Side-chain replacements in a minibinder against a bacterial CPCC domain protein

The binder covers a surface of loops, strands and helices on a bacterial cysteine-rich CPCC domain-containing protein. Aromatic side chains lie among charged and polar ones here, and a loop with two consecutive glycines leaves its backbone accessible. All structures and outcomes below are computed, not measured.

Target sequence: MYQNKQNKYGKYQCPCCGYYTFEEPIENHFDICDVCCWEDDGVQLHDPDFWGGANSVSLNEARENFKKFGASDERCIDSVRPPRFDEYE

Starting binder, 85 residues: NSKKKDLIRAEFLRDILKRMRKEKPTKAQLLSIIHVFGVPGMGKNVSPKDVKELADMLREVVDKSGDPEVKAEFEKALAEVLARQ

The binder meets this surface mainly through its first two helices. Each step alters the binder and is compared with the working design, the best sequence up to that point.

The first step, Glu11 to Met in helix 1, is expected to enhance affinity. Glutamate only grazes the target's Arg75, while methionine rests against it, probably because a flexible nonpolar chain suits the arginine's hydrocarbon stem. The binder's Ile8 and Arg9 also settle onto target Ile32, and its Lys5 gains a salt bridge to target Asp31. Met11 is kept.

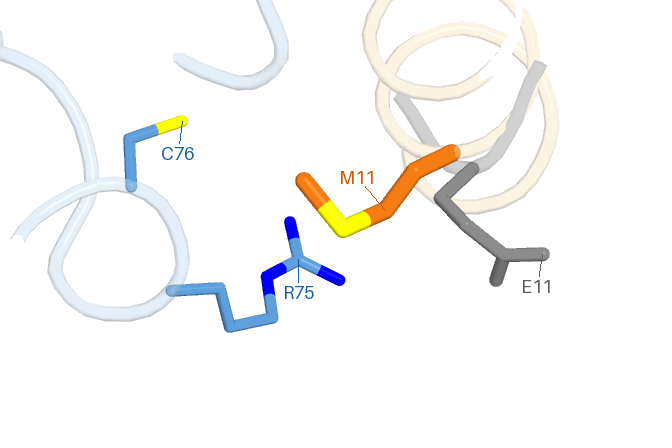
Glu11 to Met beside target Arg75 and Cys76, with the old side chain in gray, the new one in orange and target residues in blue. Here and below, any dashes link polar atoms that lie close in one sampled model; a bond that most other predictions lack is treated as absent in the text.

Ser32 to Gln, in helix 2, is expected to enhance affinity greatly. Serine touches target Phe50 and hydrogen-bonds to the Gly52 backbone. Glutamine trades that bond for bonds to target Asn28 and Asp41, and lies against Asp41, Val43 and Phe50. Its length appears to bring the amide to partners that serine cannot reach. Gln32 joins the working design.

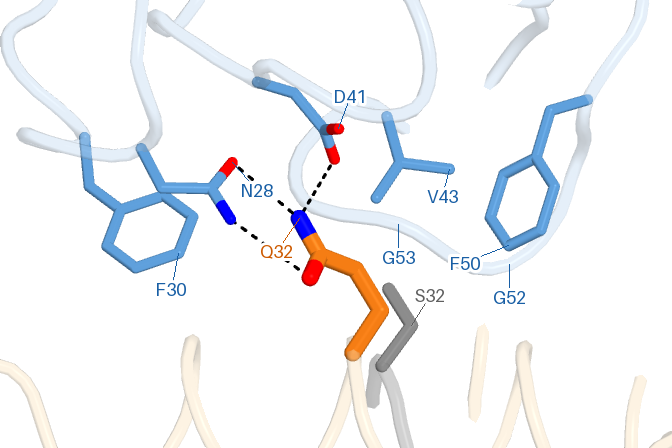
Ser32 to Gln among target Asn28, Asp41, Val43 and Phe50.

Reduced affinity is expected from Met20 to Ala in helix 1. Methionine spans target Trp51 and Gly52, whereas alanine reaches only Trp51. The lost nonpolar bulk may outweigh the new contacts made by the binder's Ile16, Gln32 and Ile33. Met20 stays.

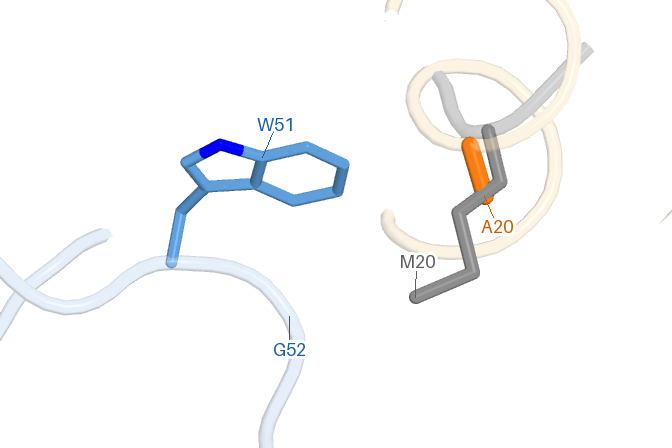
Met20 to Ala next to target Trp51 and Gly52.

Met20 to Ile leaves predicted affinity about the same. Isoleucine only skims target Trp51 and Gly52, so close packing there does not explain why it fares better than alanine. Its size may suffice, or a new hydrogen bond from binder Arg19 to the target's Ser56 backbone may compensate. The working design keeps methionine.

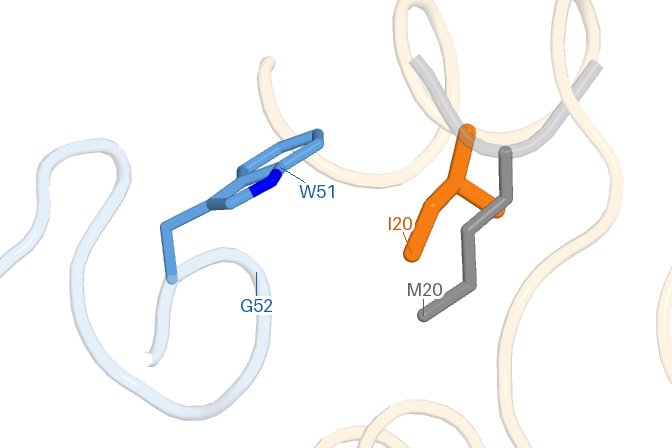
Met20 to Ile with target Trp51 and Gly52.

The next step pairs Ile8 to Trp in helix 1 with Gln32 to Thr, and is expected to reduce affinity sharply. Tryptophan retains isoleucine's contact with target Ile32, spreads over Cys37, Cys76, Ser79 and Val80, and hydrogen-bonds to Ser79. Threonine touches target Phe30 and Gly53 but lacks the bonds to Asn28 and Asp41. Those lost bonds are a plausible cause, though a poor fit of the bulky tryptophan cannot be excluded. Both replacements are dropped.

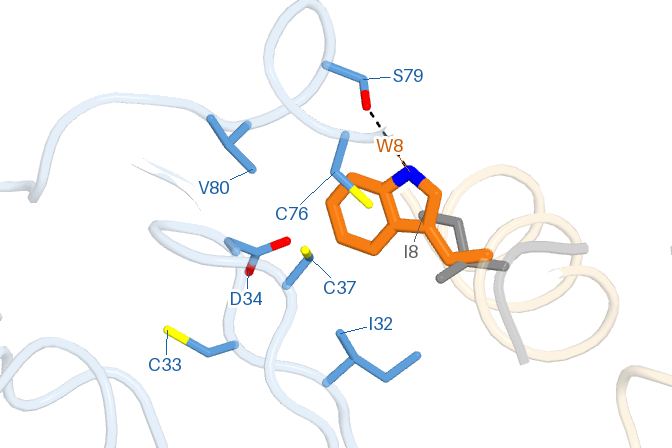
Ile8 to Trp among target Ile32, Cys37, Cys76, Ser79 and Val80.

Met11 to Gln is expected to reduce affinity. Although similar in length to methionine, glutamine hardly meets target Arg75, much like the original glutamate. This suggests that the site prefers a nonpolar tip, and Met11 remains.

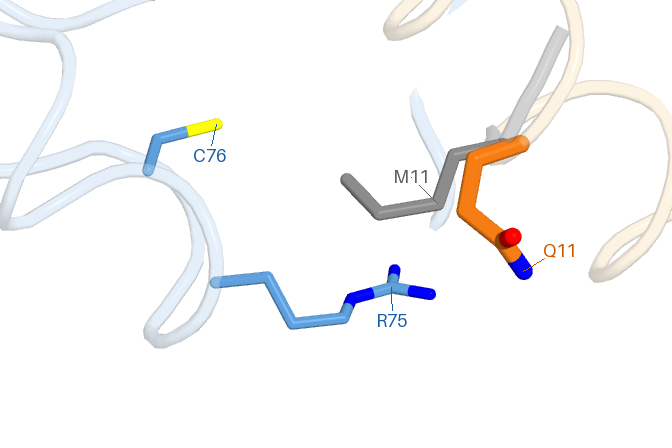
Met11 to Gln near target Arg75 and Cys76.

Met11 to Phe also lowers expected affinity and is set aside. The ring still lies on target Arg75, but binder Arg9 loses target Ile32 and binder Phe12 loses target Ala54 and Asn55, while other contacts form elsewhere. Nonpolar character alone seems insufficient, and methionine's flexibility may matter too.

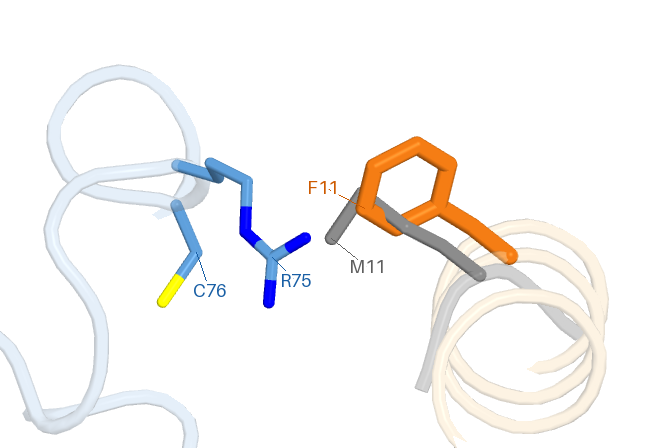
Met11 to Phe beside target Arg75 and Cys76.

Together, Ile16 to Asn in helix 1 and His35 to Arg in helix 2 are expected to enhance affinity. Isoleucine rests on target Gly52 and Ser56. Asparagine keeps the Gly52 contact and hydrogen-bonds to the backbone of target Gly53 and Asn55, a natural pairing of an amide with exposed peptide groups. Arginine sits on target Phe30 as histidine does. The new bonds offer an explanation, but this step cannot divide the credit. Both replacements are carried forward.

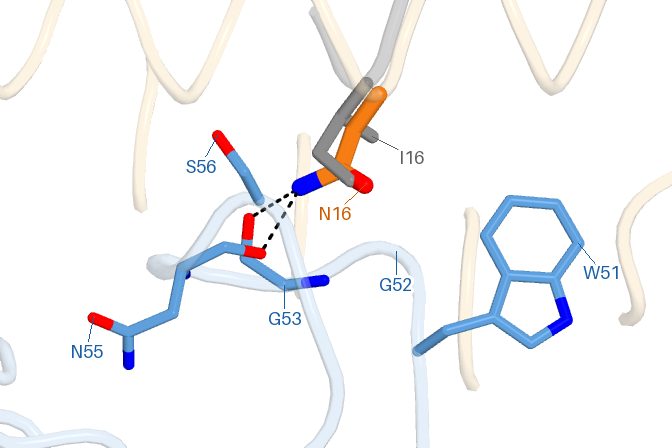
Ile16 to Asn along target Gly52, Gly53, Asn55 and Ser56.

With Gln32 to Met, affinity is expected to fall. Methionine touches target Asn28, Phe30, Val43 and Gly53, but gives up Phe50 and the hydrogen bonds to Asn28 and Asp41. The position appears to need a polar end as well as reach, so Gln32 stays.

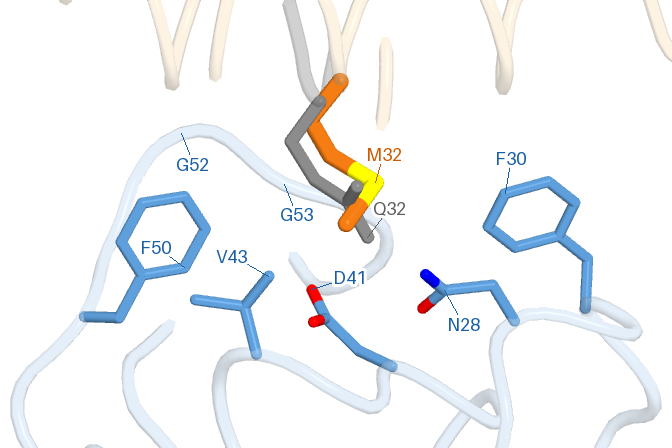
Gln32 to Met surrounded by target Asn28, Phe30, Asp41, Val43 and Phe50.

Arg21 to Leu, in helix 1, makes no appreciable difference to predicted affinity. Neither side chain has a lasting contact with the target, which probably accounts for the indifference. Arg21 is retained.

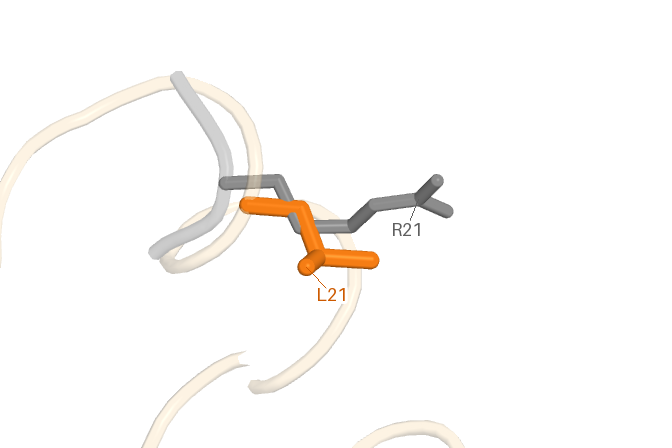
Arg21 to Leu, with no target residue near enough to be drawn.

Phe12 to Arg, also in helix 1, is expected to leave affinity essentially unchanged. Phenylalanine covers target Ala54, Asn55, Ser56, Asp73 and Cys76. Arginine instead forms salt bridges with target Glu39 and Asp73 and hydrogen bonds to Asn55, Ser72 and the Cys37 backbone. This polar network may just repay the lost packing and the cost of removing a charge from water. Phe12 remains.

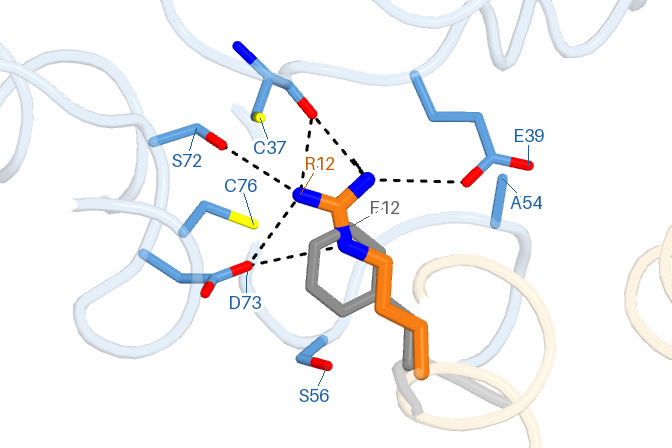
Phe12 to Arg among target Cys37, Glu39, Ser72, Asp73 and Cys76.

Combining Lys5 to Tyr in helix 1 with Gln29 to Phe in helix 2 is expected to reduce affinity. Tyrosine stays on target Ile32 but exchanges the salt bridge to Asp34 for a hydrogen bond and packing. Phenylalanine keeps target Phe50 and Trp51 and adds Gly52, yet loses glutamine's bond to the Trp51 backbone. Binder Met20 also comes away from target Trp51 and Gly52. Either replacement could be responsible, and neither is kept.

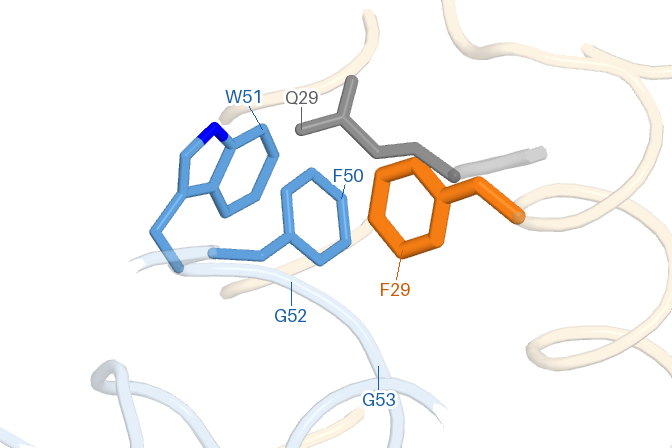
Gln29 to Phe beside target Phe50, Trp51 and Gly52.

A drop in affinity is predicted for Asn16 to Met. Methionine lies across target Trp51, Gly52 and Ser56 without the backbone bonds to Gly53 and Asn55. This supports the inference that hydrogen bonding serves this position better than nonpolar packing. Asn16 stays.

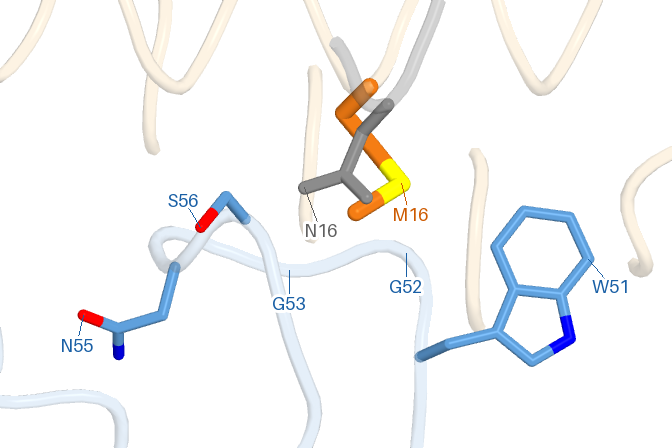
Asn16 to Met with target Trp51, Gly52, Gly53, Asn55 and Ser56.

After Arg9 to Lys in helix 1, expected affinity holds about steady. Lysine preserves the hydrogen bond to the target's Phe30 backbone and the packing against Ile32 and Glu39. The salt bridge to Glu39 disappears, so it may contribute little. The working design keeps Arg9.

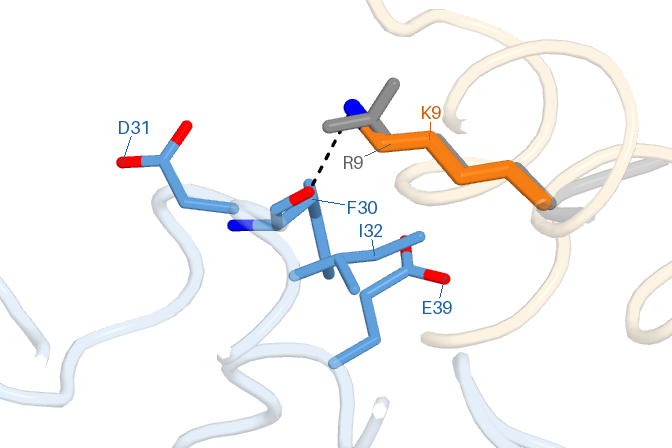
Arg9 to Lys near target Phe30, Ile32 and Glu39.

Arg19 to Trp with Met20 to Ile, both in helix 1, is expected to reduce affinity. Tryptophan leans on target Trp51 as arginine does, isoleucine again only brushes Trp51 and Gly52, and binder Gln29 loses its packing against the same Trp51. Ile20 alone is neutral in an earlier working design, which points tentatively to Trp19 or to the combination. The pair is discarded.

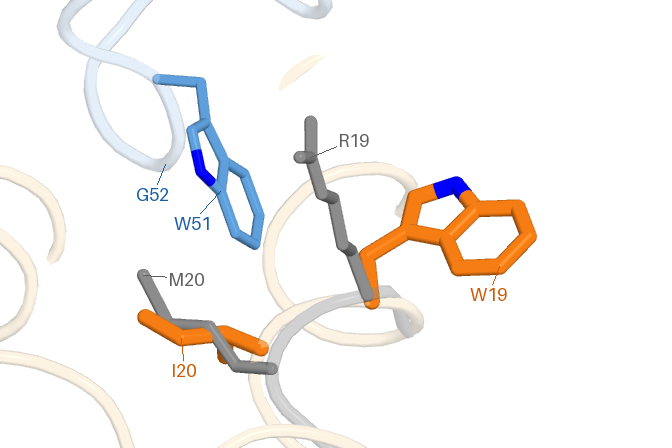
Arg19 to Trp and Met20 to Ile beside target Trp51 and Gly52.

Arg9 to Tyr reduces predicted affinity and is not adopted. Tyrosine still touches target Glu39, but loses the salt bridge, the Ile32 contact and the bond to the Phe30 backbone. Since lysine manages without the salt bridge, the other two losses or the missing positive charge are likelier causes.

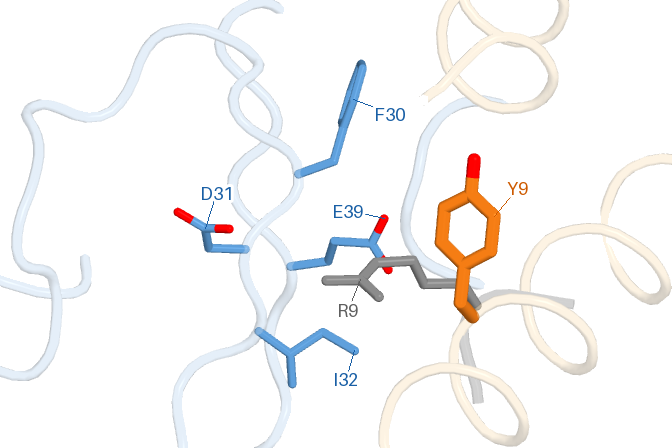
Arg9 to Tyr with target Phe30, Ile32 and Glu39.

No clear shift in affinity is expected from Val39 to Met, in the loop after helix 2. Both side chains rest on target Phe30, and the extra length seems to add nothing. Val39 remains.

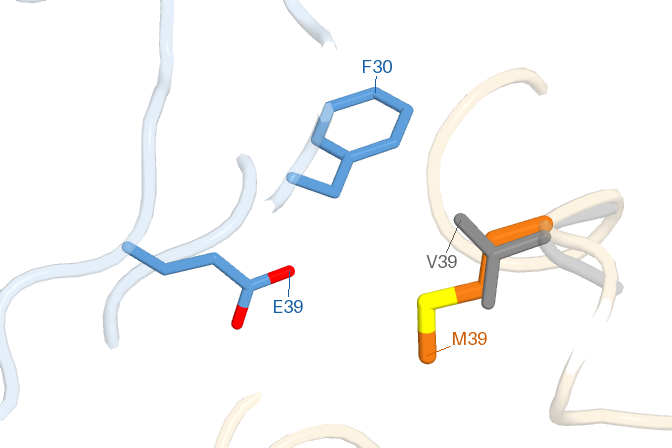
Val39 to Met near target Phe30 and Glu39.

The best design overall carries Glu11 to Met, Ile16 to Asn, Ser32 to Gln and His35 to Arg. Its interface is modelled with confidence, and its expected affinity is far above that of the start.

Final sequence: NSKKKDLIRAMFLRDNLKRMRKEKPTKAQLLQIIRVFGVPGMGKNVSPKDVKELADMLREVVDKSGDPEVKAEFEKALAEVLARQ

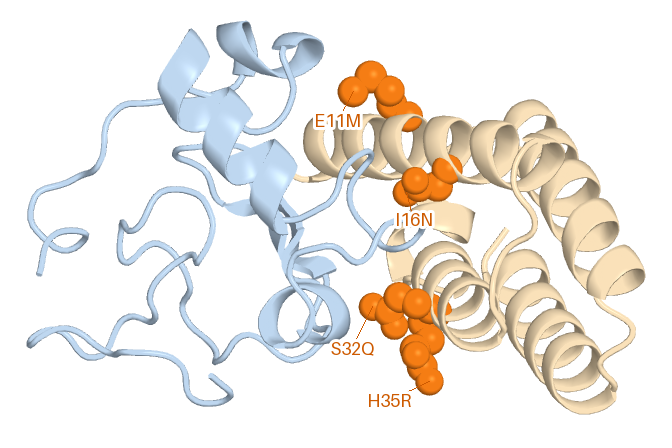
The whole final complex, with the target in pale blue, the binder in pale orange and the side chains that differ from the start as orange spheres.

For this target, the predictions favor a binder that sets well-placed amides among nonpolar contacts. The clearest preference is for glutamine at binder position 32, long enough to hydrogen-bond to target Asn28 and Asp41. Asparagine at 16 suits the backbone of the target's glycine loop, and flexible, nonpolar methionine at 11 suits target Arg75. Position 9 does best with arginine or lysine reaching the target's Phe30 backbone, and position 20 with a nonpolar side chain larger than alanine near target Trp51. Position 12 accepts either phenylalanine packing or an arginine network, while binder Arg35, Val36 and Val39 cover target Phe30.

The predictions disfavor methionine in place of the amides at 16 and 32, a polar tip or a phenyl ring at 11, and tyrosine at 9. Aromatic replacements at 5, 8, 19 and 29 also warrant caution, although each appears only as part of a pair. Added contact alone is a poor guide to predicted affinity, especially when it costs a hydrogen bond.